# Minibinder variants at a helical surface of the toxin RelE

The binder covered a largely helical surface of the addiction module toxin RelE from Coriobacteriaceae, where hydrophobic side chains lay among arginines and acidic residues. All structures and binding effects described here were computed, and experiments might show otherwise.

Target sequence: MAYKLEILESARRDEEDIVRYLARDAGSPAAALKFMDELDARAHSIQLSPFSRPLCLDASLAEAGYRSFAIMSYVVLYLVKEDTVYIARIFHQRQDYAGYVYVDESN

Starting binder sequence: LNDILKRYIRKVEEARTEEDLDQWVSWLIGMRRSQRANGHSDAEILESAQAFAAAVDRVARRIAQ

Predicted structure:
Amino acid sequence: MAYKLEILESARRDEEDIVRYLARDAGSPAAALKFMDELDARAHSIQLSPFSRPLCLDASLAEAGYRSFAIMSYVVLYLVKEDTVYIARIFHQRQDYAGYVYVDESN
Amino acid sequence: LNDILKRYIRKVEEARTEEDLDQWVSWLIGMRRSQRANGHSDAEILESAQAFAAAVDRVARRIAQ
């Protein structure tokens, strides 16, 4: 059974912020393209096998059902509900992102 | 200069304020998507992204003066 893939607005904003940083602030359009290519490829792979990744190590994220995969120095958080994979957030791996995810989810 | 890149550079060059230019990230993402759909090579897409980013830098400096 094929899952639907939805990219939440919060993840869209995160993607745009990362692309802006890589392409302009870091001065690397190549890195921005690589990030976008890897995100597309991994999101497609997850869509085909949504449970192939373990639940997050953070206990609160795991309890909420979040899973993750890495792109370059970034972590993509996703959730599987019914027949849909939701790409929820994209954080830099050095962020303490568990608190930010709970704020967005609660509100 | 390919036709897709020309259209997106025109959007950037027409910007007069920081608000006008604020969408440049979404334009870059859209340009890449269009080039992929039209079978552009990885090298062509990279060259286009570099040219686009340079145009954004030029226009942003012009606006900021």

The 65-residue minibinder met this surface with its second and third helices. Target Val19, Ala23, Pro29, Ala30, Leu33 and Met36 offered nonpolar contacts, while target Arg24, Asp37 and Asp40 supplied salt bridges. Each trial modified the best design so far and was compared with it.

1. With N2S, R32Y and Q35M together, predicted binding was stronger, and all three were carried forward. On helix 2, binder Tyr32 kept the arginine's packing against target Leu33, Met36 and Asp37, but exchanged salt bridges to target Asp37 and Asp40 for hydrogen bonds, including one to the Asp37 backbone. Binder Arg33 gained salt bridges to target Glu15 and Asp40. Positions 2 and 35 had no lasting target contact, but no single mutation could be credited.

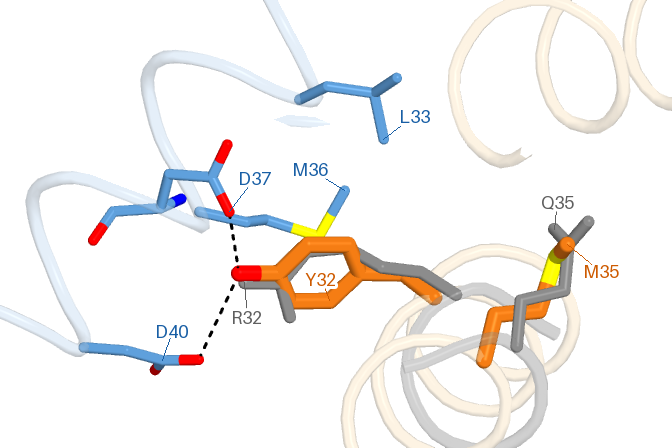
R32Y and Q35M with target Leu33, Met36, Asp37 and Asp40; old side chains are gray, new ones orange and target residues blue. Each close-up shows one of several predicted models, with close polar atoms joined by dashes; the description keeps to bonds found in a majority of the models.

2. The reversion Y32R left predicted affinity about the same, so Tyr32 stayed. Binder Arg32 recovered its salt bridges to target Asp37 and Asp40, while binder Arg33 lost its own. The two polar arrangements appeared interchangeable, suggesting that tyrosine alone did not explain the preceding gain.

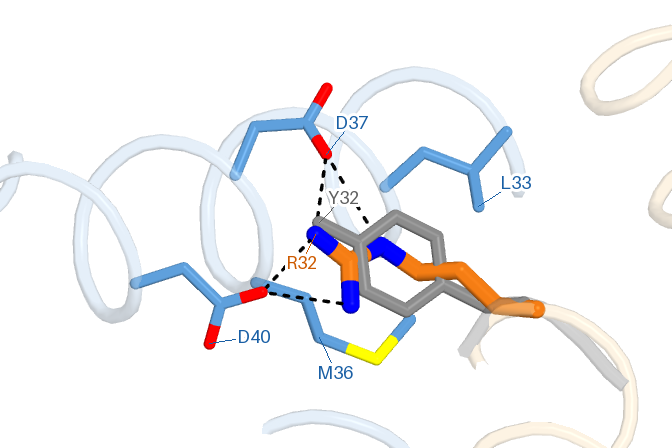
Y32R with target Leu33, Met36, Asp37 and Asp40.

3. L46F, on helix 3, made predicted binding far weaker. Phenylalanine still lay against target Ala30 and Leu33, but binder Tyr32 and Ile45 lost their packing with that leucine, and binder Gln50 left target Pro29. The larger ring probably disturbed the fit of its neighbours.

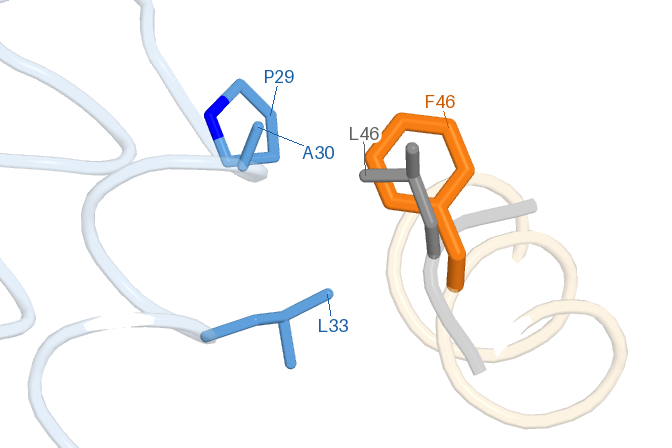
L46F with target Pro29, Ala30 and Leu33.

4. The predicted effect of I29M was neutral, and it was not kept. Both side chains reached from helix 2 to target Glu15, Glu16, Val19 and Met36, so a flexible hydrophobic residue seemed an adequate substitute. Binder Arg33 lost its salt bridge to target Asp40 without evident cost.

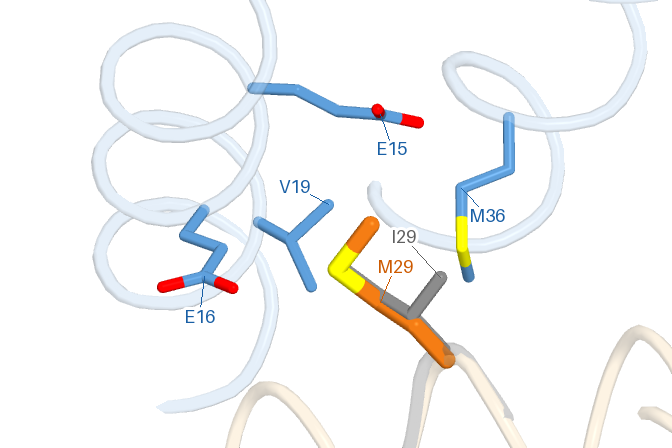
I29M with target Glu15, Glu16, Val19 and Met36.

5. R36K, on helix 2, was about equal by the score, and Arg36 remained. Lysine preserved the salt bridge to target Asp37, as expected of another long, positively charged side chain.

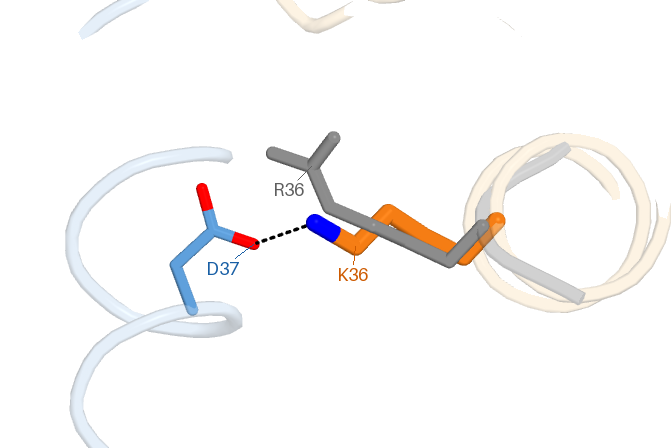
R36K with target Asp37.

6. Predicted affinity increased with L28F, which entered the best design so far. On helix 2, binder Leu28 had only grazed target Val19 and Ala23, whereas phenylalanine rested against both and reached target Ala32 and Met36. The broad ring probably filled hydrophobic space that leucine had left open.

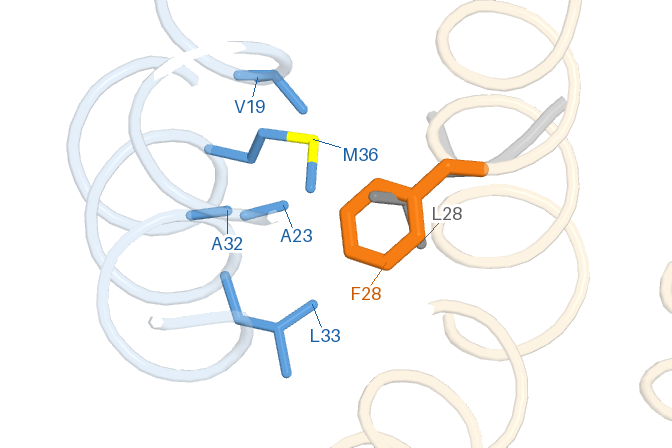
L28F with target Val19, Ala23, Ala32, Leu33 and Met36.

7. R36N left predicted binding essentially unchanged and was not adopted. The shorter, neutral asparagine gave up the salt bridge and scarcely reached target Asp37, suggesting that this charge pair contributed little.

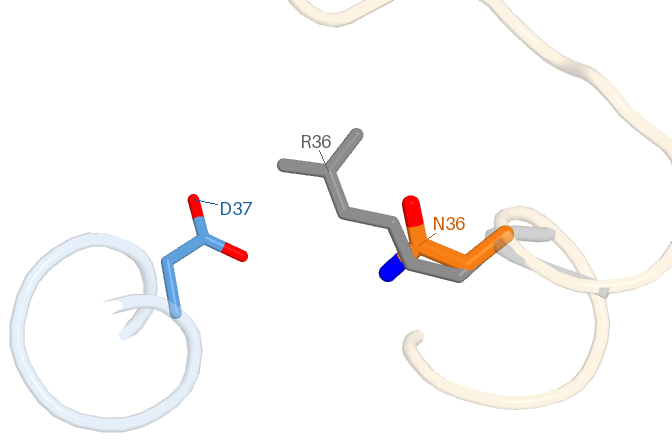
R36N with target Asp37.

8. V12F, on helix 1, was inferior by the score. Neither side chain made a sustained contact with the target, and binder Arg33 moved away from the like charge of target Arg12. The contacts did not explain the decline.

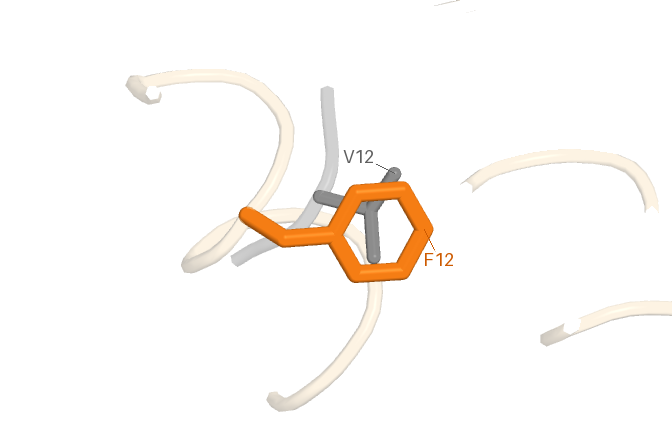
V12F, with no target residue near enough to be drawn.

9. L46W had a large negative predicted effect. Tryptophan added target Pro29 to the leucine's partners, Ala30 and Leu33. Although binder Phe28 gained target Leu33, it lost target Ala32, while binder Trp24 and Gln50 lost target Ala23 and Pro29, respectively. As with phenylalanine, extra bulk here seemed to unsettle the surrounding interface.

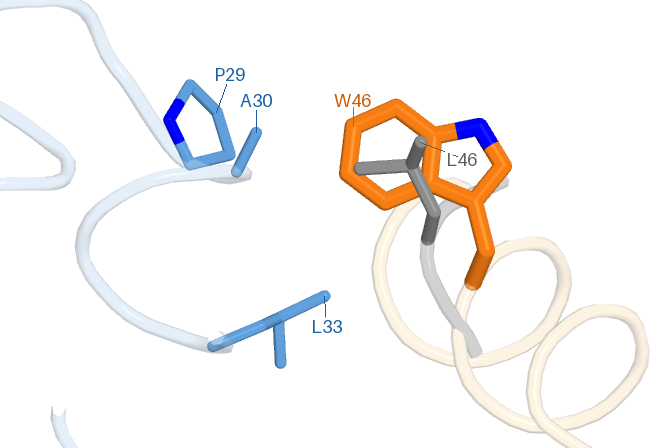
L46W with target Pro29, Ala30 and Leu33.

10. Combining W24Y, I29M and A60K decreased predicted affinity sharply. On helix 2, binder Trp24 had covered target Arg20, Ala23 and Arg24, but tyrosine only brushed Arg20. Binder Met29 kept the isoleucine's contacts, and Lys60 lost the alanine's marginal contact with target Arg24. Since I29M had been tolerated earlier, losing the large indole surface was the likeliest cause, though it was not tested alone.

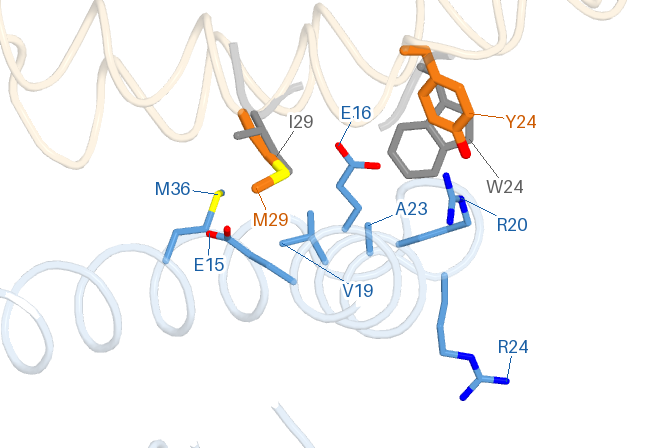
W24Y and I29M with target Glu15, Glu16, Val19, Arg20, Ala23, Arg24 and Met36.

11. With F28I, predicted binding was much weaker. The ring's packing against target Val19, Ala23, Ala32 and Met36 shrank to a glancing contact with Val19, and binder Trp24, Ala49 and Gln50 also lost packing. Together with the leucine comparison, this suggested that hydrophobicity was insufficient here without the reach of the ring.

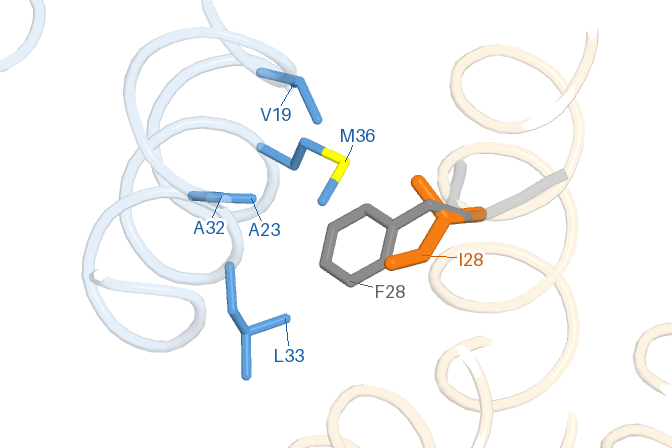
F28I with target Val19, Ala23, Ala32, Leu33 and Met36.

12. R36K, now made alongside binder Phe28, again had a neutral predicted effect and was set aside. The salt bridge to target Asp37 persisted, and the approach of binder Asp42 to that same acidic residue brought no clear penalty.

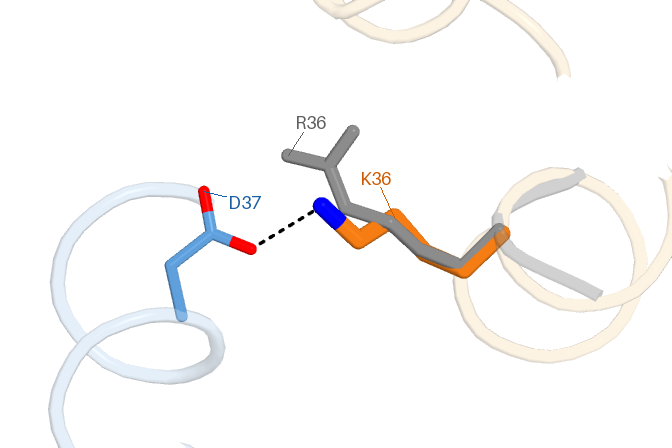
R36K with target Asp37.

13. Predicted affinity decreased with L46V. Valine held on to target Leu33 but no longer reached target Ala30, and a new contact between binder Phe28 and target Leu33 apparently did not compensate. Shortening this side chain was thus unfavorable, though less so than making it aromatic.

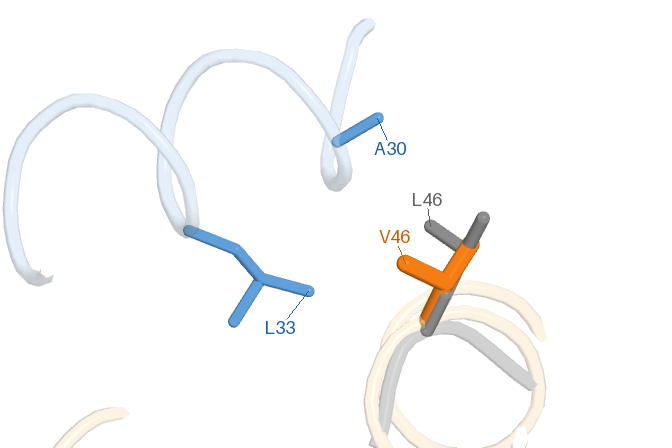
L46V with target Ala30 and Leu33.

14. The helix 3 combination I45A, L46I and A53S was far inferior by the score. Binder Ala45 hardly reached target Leu33, and binder Ile46, like valine before it, lost target Ala30. Binder Ser53 stayed at the fringe of target Ala23 and Pro29, while binder Tyr32 lost its hydrogen bond to the target Asp37 backbone. Thinner hydrophobic packing was a plausible cause, but the mutations' effects could not be separated.

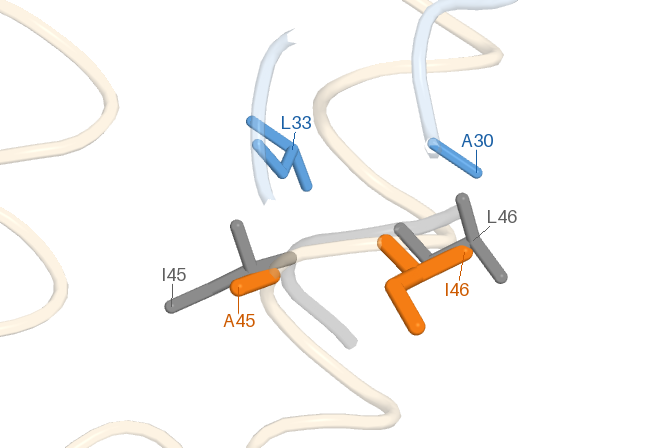
I45A and L46I with target Ala30 and Leu33.

15. Together, I29V, R33A and D57F had a strongly negative predicted effect. Binder Val29 retained target Val19 and Met36 but lost Glu15 and Glu16. Removing binder Arg33 ended both a salt bridge to target Glu15 and a close approach to target Arg12. On helix 3, Phe57 lay against target Arg24 where aspartate had paired with its charge. Lost packing, lost salt bridges or both could have been responsible.

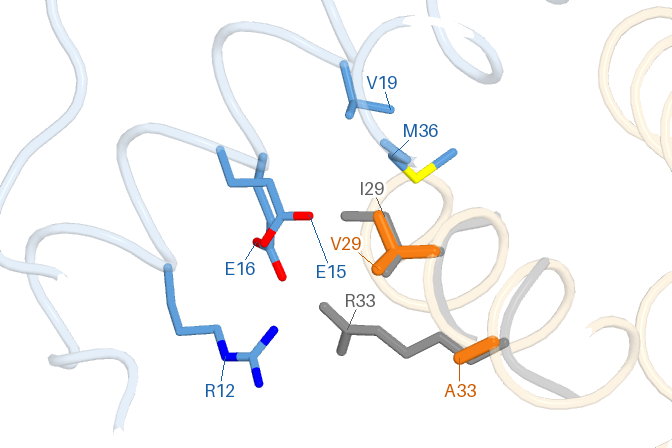
I29V and R33A with target Arg12, Glu15, Glu16, Val19 and Met36.

16. D22Q, R36N and I45W made predicted binding far weaker. Previously, binder Asp22 had formed a backbone hydrogen bond with target Arg20, Arg36 had paired with target Asp37, and Ile45 had rested on target Leu33. The variant could not be placed reliably, so its contacts were unknown. The earlier tolerance of R36N pointed toward the other mutations or their combination.

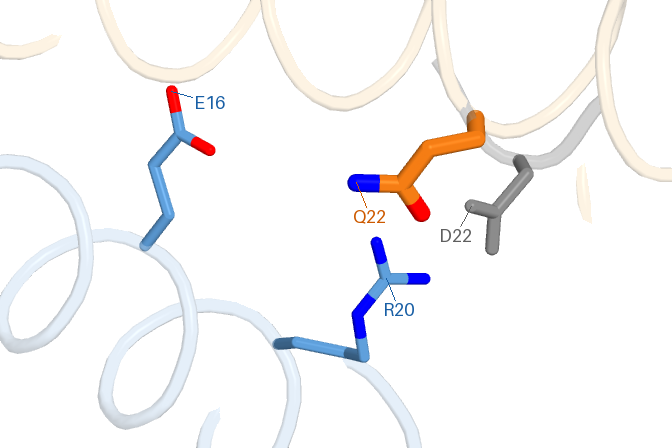
D22Q, with the variant laid onto the earlier design's pose, beside target Glu16 and Arg20.

17. V25P, on helix 2, was superior by the score and was carried forward. Proline kept the valine's contacts with target Glu16 and Arg20 but gave up target Val19, which binder Trp24 now reached. Binder Ser26 gained target Glu16, and binder Phe28 exchanged target Met36 for Leu33. Proline often disrupts helices but can be accommodated near their beginnings, and here it may have seated the neighbouring residues more favorably.

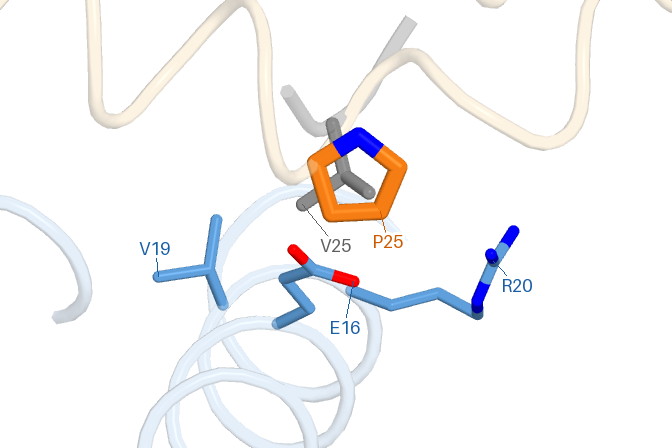
V25P with target Glu16, Val19 and Arg20.

18. Predicted affinity held steady with A49G, on helix 3, and alanine was retained. Without the methyl group that had met target Leu33, glycine only skimmed that residue and target Pro29. Binder Leu46 also lost target Leu33. The contacts did not explain why these losses were tolerated.

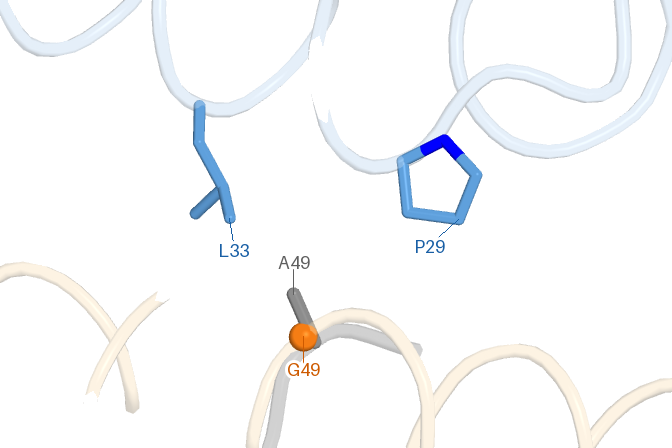
A49G with target Pro29 and Leu33.

19. A60E, late in helix 3, made no appreciable difference to predicted binding and was not kept. Glutamate turned a marginal contact with target Arg24 into a salt bridge. This may have added little because binder Asp57 already paired with that arginine.

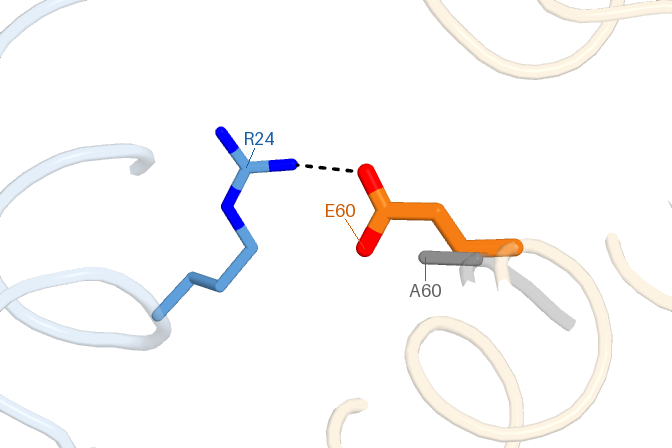
A60E with target Arg24.

The best design overall came from trial 17 and carried N2S, V25P, L28F, R32Y and Q35M. Its predicted binding was far stronger than that of the start, and its interface was modelled with confidence.

Final binder sequence: LSDILKRYIRKVEEARTEEDLDQWPSWFIGMYRSMRANGHSDAEILESAQAFAAAVDRVARRIAQ

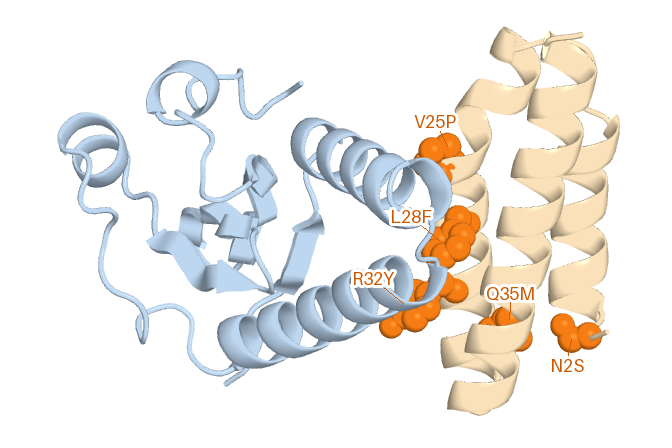
The final complex, with the target pale blue, the binder pale orange and side chains that differ from the start as orange spheres.

On binder helix 2, the predictions favored large aromatic residues over the target's hydrophobic patch: Phe28 against target Val19, Ala32 and Leu33, and, on less direct evidence, Trp24 across target Val19, Arg20, Ala23 and Arg24. Proline was preferred to valine at position 25, while position 29 accepted isoleucine or methionine. On helix 3, Leu46 suited target Ala30 and Leu33 better than larger or smaller replacements, with binder Ile45 packing alongside.

The polar positions appeared more permissive. Binder position 32 accepted tyrosine or arginine opposite the target's aspartates, and neither removing a salt bridge at position 36 nor adding one at 60 mattered much. Binder Arg33 and Asp57 complemented target charges, although their individual value remained unresolved. The predictions argued against aromatic bulk or valine at position 46, smaller aliphatic residues at 28, phenylalanine at 12 and, more tentatively, shrinking Trp24 or Ile45.